Interviewer: The target is Pseudomonas 6-phosphogluconolactonase: MPRAKALSSLASAALLAIAPLTWANTYVYVSNATDGTVNSYQLSAQGQLHLLATTDAGLGVMPLALSPDHTKLYASLRAKPYSVVTFSIDPASGALKHLKNSTVADSLAYLSVDKAGHYLFGASYGEDLVSVNSIDADGVITDDVRQVIKTGPNAHSIIIDATNRFVYAANLGSDQLLEFKFDATSGKLDASGHVKLPEGSGPRHPVISPDNRFLYLLNEMAGTVTTFAIDRETGQLSALGDVSAIPAGSGLVRGVARPMIKPGQPAPPPLASNLIWAADIKLTPDGRFLYTSERTGSTVSVFAVDRESGLPGFVQNIKVEQQPRGITVDPSGQWLLVTGEKSPDVGVYAIDPKRGTLTRTSAAPSGKGANWVQAVSYP

The starting minibinder is: SEEERAEAAKEAIRAFFESGSRKDFAAAIEALFKGEDPESVRGAMRDSGKRDLYRELQDVLLN

Computed backbone of the complex, before any changes:
């Protein structure tokens, strides 16, 4: 039983390789920051989304992460006391049960879990840090903040590669993607380098291809996707190119880092209304299609990924739920789920299996301030 | 009216900065999303004196 880490890794790979038509139950979880709740939905095989329950979570609930064995949902609370909530998930019903609120280093704008389910990673935008908490044998986040690393301005995300060895953190305010080596025994992150992006890119969220060959980084301010090749031995990233997620003629211009207003200091001037404000990036489970959300235009952009080069090619831009933040592709690869912070609905979009293009097919009511979405399937 | 909605938004933001309560935080978040008035945010931040509450409001709205 000492190889639970390997089983978790194999389960993740198996889910990506196995025919998705065998899934019996798919559940969707959306955090509603303003209500302080998480909504639970069932997603039918026909793409219909049905609200099952609204669960109290806490004020400012935003980032959601799944444990790699899919038995837990973790939720970051971005109001004091800053914490991460552990919920258990009942695979037969999708029901959430509150287990514990655990101390974390700060208000975390992003959560991820190592592939063995032993450590929780967090990124803090406001305090310029990344952090590591331990996770106990029952999958519950502990109060043990094992590491805090100051990153420089505006850490926005932190993710780990499929081999559980390489961790990447986007640092929006410094236009960097930071590189770490991860010791899965101790939970320790060791800085191993960084990649610089063009000034004013504002890197936000990444996603790694299912074959672990490429990292796709969405730049909040530039509205671009940067593609990197991952060196399999060292985890070092090599930039391969950029593609715009902003359609020509949109009228949007380069965004800015959104300032942290401090008490006793002059408020910054009002922001222009046409600034690029890209948010989230996701891949289909087979890695063929890539989706980005942009909050100012209320759009999603669609890209087809070239399997050999890894480069995404622009296919489509569509209007979606107002001020979209969190998006996800369901485990079958057939549906894109879109939250909108200013929308009464969570939108469901059918993914064309050949082109990756989107058609809105259904919706379900959201709570107020919907901002993050996770989907999970059980056999 | 527009003026009445703007005043209600300012009152919700002030209530949050004075109390720090979850209910008032939710009301302030809703007012800022619906009000979209940077001067309301600016005024509430200057008036409240509660430094940590600015951070929470900004984290939800901006980050």
């Amino acid at each position: 039983m000492p190889r639970a880490k390997a089983l978790s890794s194999l389960a993740s790979a198996a889910l990506l390789a196995i025919a998705p038509l065998t899934w019996a139950n798919t559940y969707v979880y959306v955090s509603n920051a303003t209500d302080g709740t998480v909504n639970s939905y069932q997603l039918s095989a026909q793409g219909q989304l049905h609200l099952l329950a609204t669960t109290d979570a806490g004020l400012g609930v935003m980032p959601l992460a799944l444990s790699p064995d899919h038995t837990k949902l973790y939720a970051s609370l971005r109001a004091k006391p800053y914490s991460v909530v552990t919920f258990s998930i009942d695979p037969a019903s999708g029901a959430l049960k509150h287990l514990k609120n655990s101390t974390v280093a700060d208000s975390l704008a992003y959560l991820s879990v190592d592939k063995a389910g032993h450590y929780l990673f967090g990124a803090s935008y406001g305090e310029d840090l990344v952090s590591v908490n331990s996770i106990d044998a029952d999958g519950v986040i502990t109060d043990d903040v094992r590491q805090v690393i100051k990153t420089g301005p505006n850490a926005h995300s932190i993710i780990i590669d499929a081999t559980n060895r390489f961790v990447y953190a986007a640092n929006l305010g410094s236009d960097q993607l930071l590189e770490f080596k991860f010791d899965a025994t101790s939970g320790k992150l060791d800085a191993s380098g960084h990649v610089k992006l063009p000034e004013g890119s504002g890197p936000r969220h990444p996603v790694i291809s299912p074959d672990n060959r490429f990292l796709y980084l969405l730049n909040e301010m530039a509205g671009t996707v940067t593609t990197f090749a991952i060196d399999r031995e060292t985890g070092q990233l090599s930039a391969l190119g950029d593609v715009s997620a902003i359609p020509a003629g949109s009228g949007l211009v380069r965004g800015v880092a959104r300032p942290m207003i401090k008490p006793g200091q002059p408020a910054p001037p009002p922001l222009a209304s046409n600034l690029i404000w890209a948010a989230d990036i996701k891949l289909t489970p087979d890695g063929r299609f890539l989706y980005t959300s942009e909050r100012t235009g209320s759009t999603v952009s669609v890209f087809a990924v070239d399997r050999e080069s890894g480069l995404p090619g622009f296919v489509q831009n569509i209007k979606v739920e107002q001020q979209p933040r969190g998006i996800t592709v369901d485990p079958s690869g057939q549906w894109l789920l879109v939250t909108g912070e200013k929308s009464p609905d969570v939108g469901v979009y059918a993914i064309d299996p050949k082109r990756g293009t989107l058609t809105r097919t259904s919706a379900a009511p959201s709570g107020k301030g919907a901002n993050w979405v996770q989907a999970v399937s059980y056999p | 009216s527009e003026e009445e909605r703007a005043e209600a938004a300012k009152e919700a933001i002030r209530a949050f900065f004075e109390s720090g309560s979850r209910k008032d935080f939710a009301a302030a978040i809703e007012a800022l999303f619906k009000g979209e008035d940077p001067e309301s945010v600016r005024g509430a931040m200057r008036d409240s004196g509660k430094r940590d509450l600015y951070r929470e409001l900004q984290d939800v709205l901006l980050n």

What is the site like?

Designer: It is mostly loops, including those around the target's Thr34 and Arg78 and a proline-rich stretch from Arg258 to Leu271. All structures and outcomes here are computed predictions, not laboratory measurements.

Interviewer: Is the design with Gln58→Ile, in the binder's helix 4, predicted to bind worse?

Designer: The start has no reliable pose, so Gln58's contacts are unknown. Yes, predicted binding is worse. The variant cannot be placed either, leaving the loss unexplained.

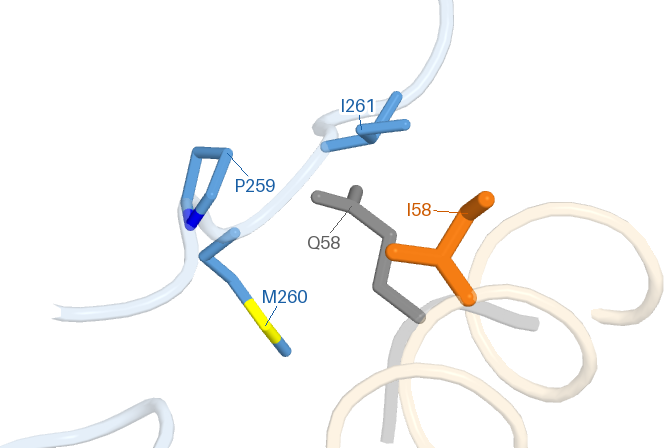
Gln58→Ile by target Pro259, Met260 and Ile261, with the old side chain gray, the new orange and target residues blue. Dashes in these pictures mark polar contacts in a single prediction; only those that persist from model to model count as bonds in the text.

Interviewer: Would you expect Asp59→Met/Leu62→Ile, in the same helix, to destabilise the complex?

Designer: Neither original residue has a known partner. Yes, the complex is predicted to be less stable. The pose stays uncertain, and neither swap can be blamed alone.

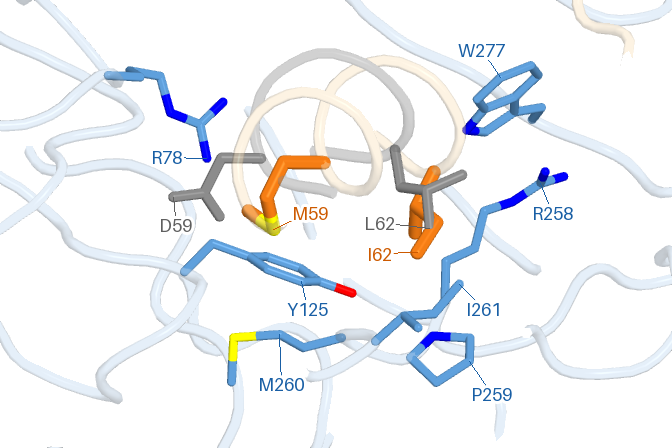
Asp59→Met/Leu62→Ile with target Arg78, Tyr125 and Trp277.

Interviewer: True or false: Phe25→Gln/Ile29→Lys, in helix 2, would boost predicted affinity.

Designer: Their starting contacts are also unknown. False; predicted affinity drops. Losing hydrophobic surface may hurt, but no dependable pose shows how.

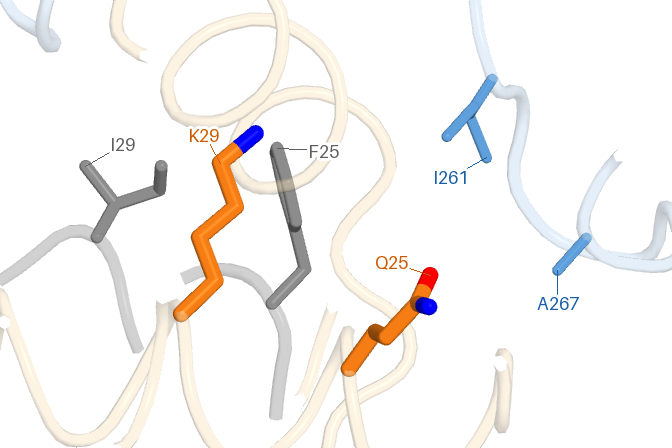
Phe25→Gln/Ile29→Lys with target Ile261 and Ala267, the old binder laid onto the new pose.

Interviewer: Could Gln58→Val give a tighter modelled hold?

Designer: Gln58 remains unplaced. No, the modelled hold is looser, again without a clear pose. Valine and isoleucine are both nonpolar and beta-branched, so both might sacrifice hydrogen bonding or helix stability. The start remains the incumbent, our best design so far.

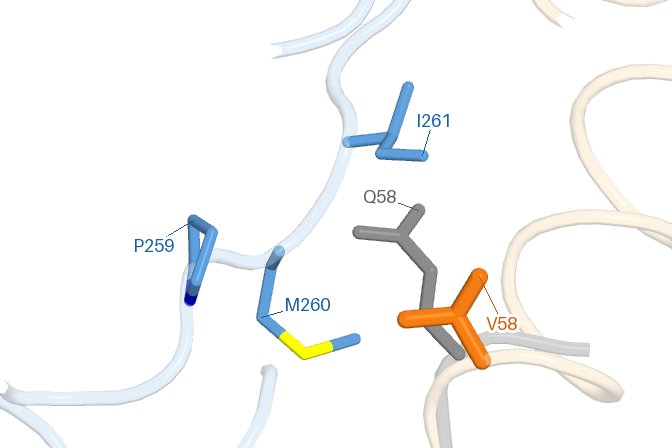
Gln58→Val beside target Pro259, Met260 and Ile261.

Interviewer: How does Arg51→Pro/Glu56→Thr, in helix 4, compare with the incumbent?

Designer: Neither old residue has assignable contacts. This design far outperforms the start in predicted affinity and becomes the incumbent, with a well-defined pose. Thr56 hydrogen-bonds to the backbone of target Arg78 and rests against Ala79, while Pro51 grazes target Pro263. Proline may steady the helix's beginning, and threonine may fit where glutamate is too long, but their contributions cannot be separated.

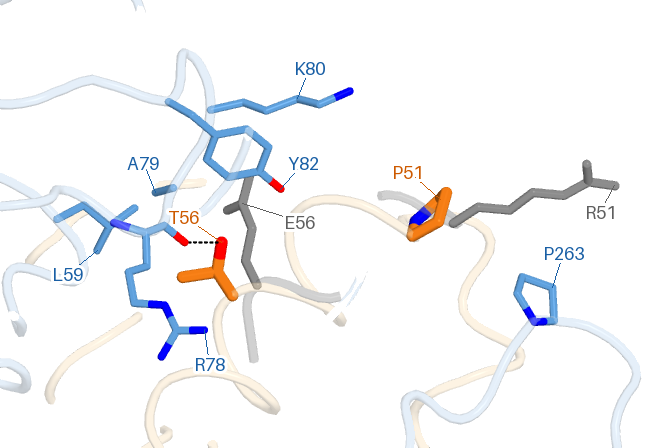
Arg51→Pro/Glu56→Thr with target Arg78, Ala79 and Pro263.

Interviewer: Is the Arg55→Glu/Asp59→Gln design expected to bind worse?

Designer: On helix 4, Arg55 forms a salt bridge with target Asp106 and lies against Gly126 and Met260. Binder Asp59 forms one with target Arg78 and hydrogen-bonds to Ser107. Yes, predicted binding is far worse, and the pose becomes unreliable. Reversing one charge and removing the other probably spoils the match to these oppositely charged partners.

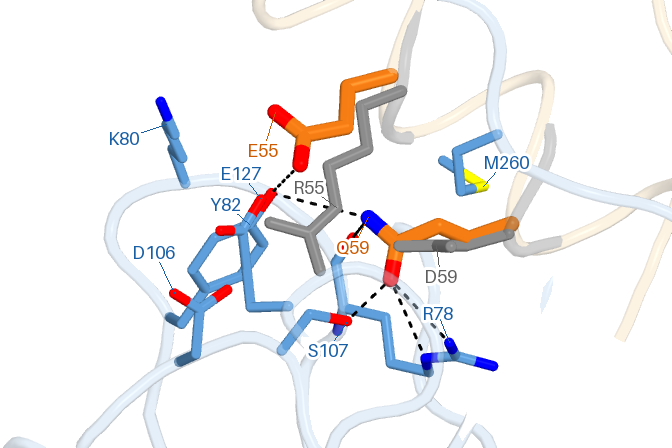
Arg55→Glu/Asp59→Gln with target Arg78, Asp106 and Ser107.

Interviewer: Would you expect Tyr54→Leu to destabilise the complex?

Designer: Tyr54, in helix 4, leans on target Ile261. No, the complex is predicted to be more stable, and the swap is kept. Leu54 meets target Pro263. Binder Arg42 gains contacts with target Pro268 and Pro270, and binder Met45 with Ile261, although the binder's Arg46 and Arg55 lose some packing. A smaller hydrophobic side chain may let the proline-rich loop settle better.

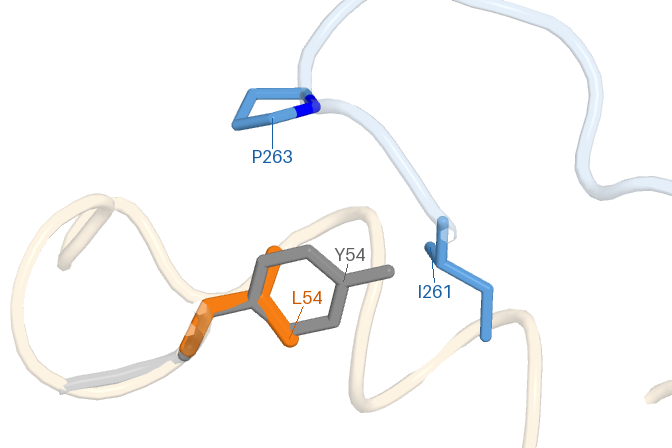
Tyr54→Leu beside target Ile261 and Pro263.

Interviewer: True or false: Gly35→Leu/Arg42→Leu would boost computed affinity.

Designer: Gly35, in a binder loop, has no lasting target contact. Arg42, in helix 3, touches target Ile261 and Pro270 and hydrogen-bonds to Pro268's backbone. True, predicted affinity rises, and both swaps carry forward. Leu42 sits against Ile261, while Leu35 only brushes target Lys342. Binder Glu39 gains a salt bridge to target Arg258, and binder Asp37 a hydrogen bond to target Leu271's backbone, though some packing elsewhere disappears. The pair may seat the binder better along this loop; neither swap earns the credit alone.

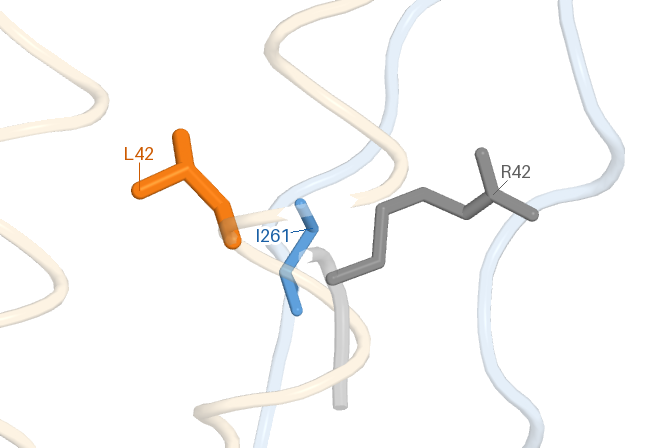
Arg42→Leu beside target Ile261, the old binder laid onto the new pose.

Interviewer: Could Ala26→His give a tighter predicted hold?

Designer: Ala26, in helix 2, rests on target Thr34. No, the predicted hold is similar, so alanine stays. Histidine keeps that contact and hydrogen-bonds to target Asp35, but binder Thr56 loses its bond to target Arg78, perhaps cancelling the gain.

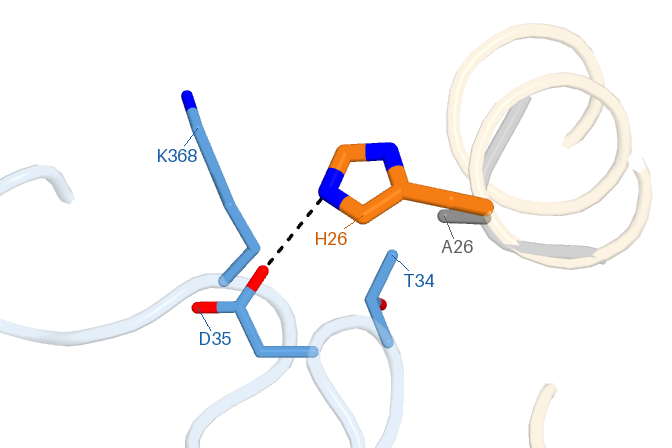
Ala26→His with target Thr34, Asp35 and Lys368.

Interviewer: How does Glu39→Asp compare with the incumbent?

Designer: Glu39, in helix 3, lies against target Arg258 and pairs with its charge. The variant closely matches the incumbent's predicted affinity and is not adopted. Aspartate retains the salt bridge and touches target Leu271, suggesting either acid's length will serve.

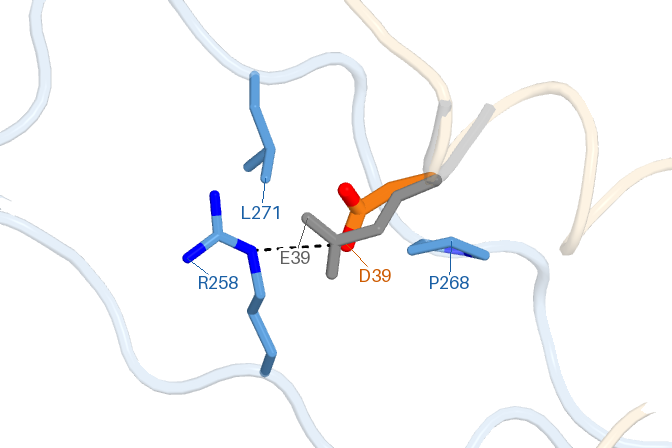
Glu39→Asp with target Arg258, Pro268 and Leu271.

Interviewer: Is the Leu62→Met design predicted to bind worse?

Designer: Leu62, in helix 4, nestles against target Trp277. No, predicted binding is about equal, and leucine stays. Methionine covers the same ring, plausibly doing the same hydrophobic job. Binder Glu39 loses its salt bridge at no evident cost.

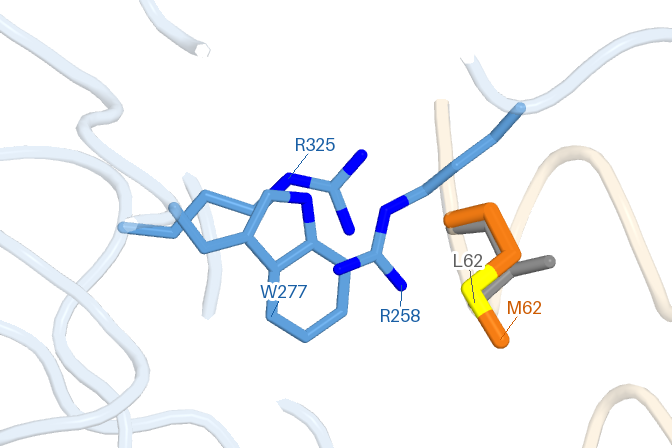
Leu62→Met with target Arg258, Trp277 and Arg325.

Interviewer: Would you expect Ile29→Ser to destabilise the complex?

Designer: Ile29, in helix 2, contacts target Thr34. No, modelled stability stays about the same, and the incumbent stands. Serine both touches and hydrogen-bonds to Thr34, whose methyl and hydroxyl groups may suit either kind of partner. Binder Leu35's backbone gains a bond to target Lys342, while some contacts along the proline-rich loop vanish.

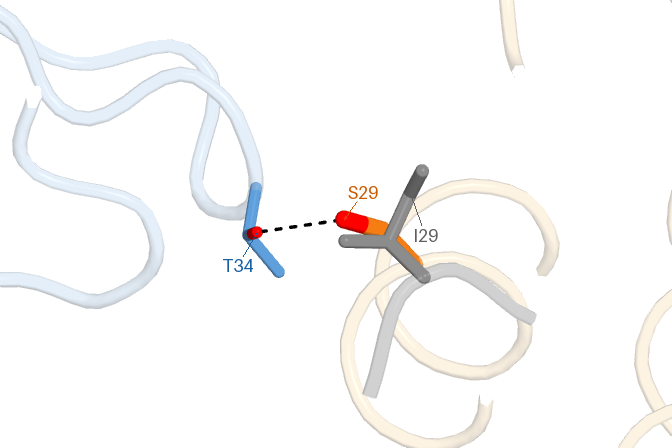
Ile29→Ser beside target Thr34.

Interviewer: True or false: Arg46→Lys would boost modelled affinity.

Designer: Arg46, in helix 3, lies along target Ile261 and Ala267 and hydrogen-bonds to Gln265's backbone. False; predicted affinity stays level, so arginine remains. Lysine preserves those contacts and adds target Lys262, while binder Leu54 slips off Ile261. Either long, positive side chain seems adequate.

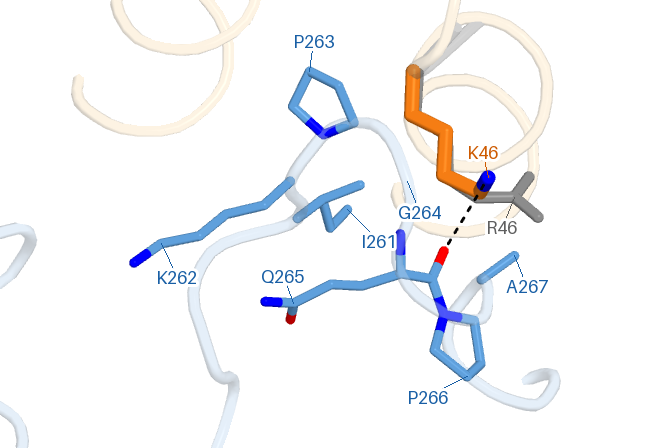
Arg46→Lys with the target loop from Ile261 to Ala267.

Interviewer: Could Leu61→Val/Asn63→Gln give a tighter computed hold?

Designer: Leu61, in helix 4, skims target Trp277 and Arg325. The binder's terminal Asn63 touches target Tyr125 and bonds through its backbone to Arg78 and Arg325. No, the computed hold is similar, and neither swap is kept. Valine remains peripheral. Gln63 still meets Tyr125 and Arg78, its backbone now bonding to target His156, Arg204 and Arg295. Contacts lost at target Pro259 and Ile261 may offset this.

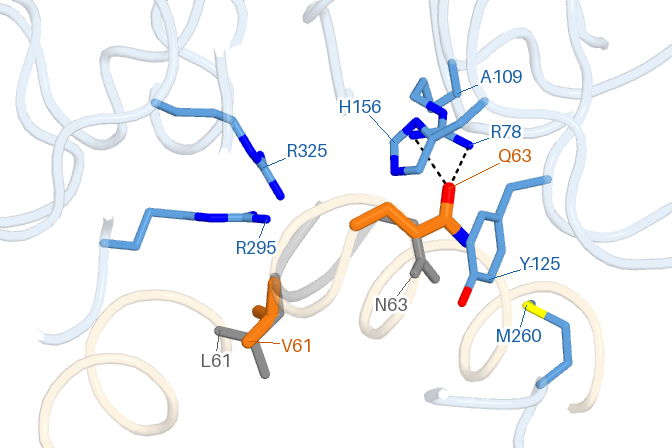
Leu61→Val/Asn63→Gln with target Arg78, Tyr125, His156, Arg295 and Arg325.

Interviewer: Which design ranks best overall?

Designer: Gly35→Leu/Arg42→Leu/Arg51→Pro/Tyr54→Leu/Glu56→Thr, predicted to bind far better than the start: SEEERAEAAKEAIRAFFESGSRKDFAAAIEALFKLEDPESVLGAMRDSGKPDLLRTLQDVLLN

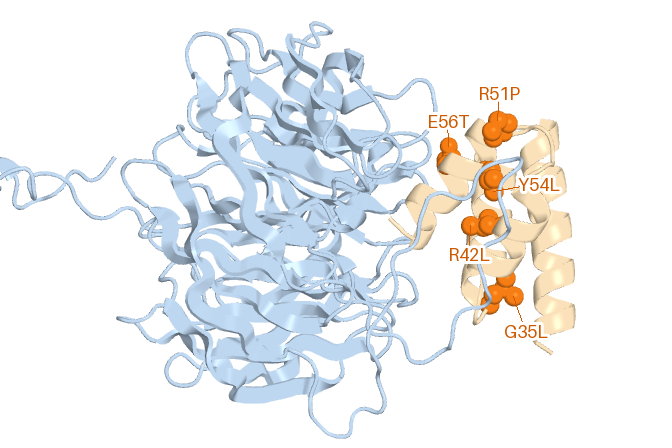
The whole final complex, target pale blue and binder pale orange, with side chains differing from the start as orange spheres.

Interviewer: What does this target want from a binder?

Designer: The predictions favor a helix 4 with complementary charges: Asp52, Arg55 and Asp59 facing target Lys80, Asp106 and Arg78. They favor Pro51 together with Thr56, and leucine or methionine at 62 against target Trp277.

Around target Ile261, they favor Leu54, Leu42 in combination with the distant Leu35, and a long positive residue at 46. Binder Gln58 hydrogen-bonds to that loop's backbone, which neither valine's nor isoleucine's side chain could do. On helix 2, Phe25 covers target Thr34 and Leu59, while positions 26 and 29 tolerate some polar replacements.

The predictions argue against beta-branched hydrophobics at 58, changing the charges at 55 and 59 together, and, on the less certain starting design, the pairs Asp59→Met/Leu62→Ile and Phe25→Gln/Ile29→Lys.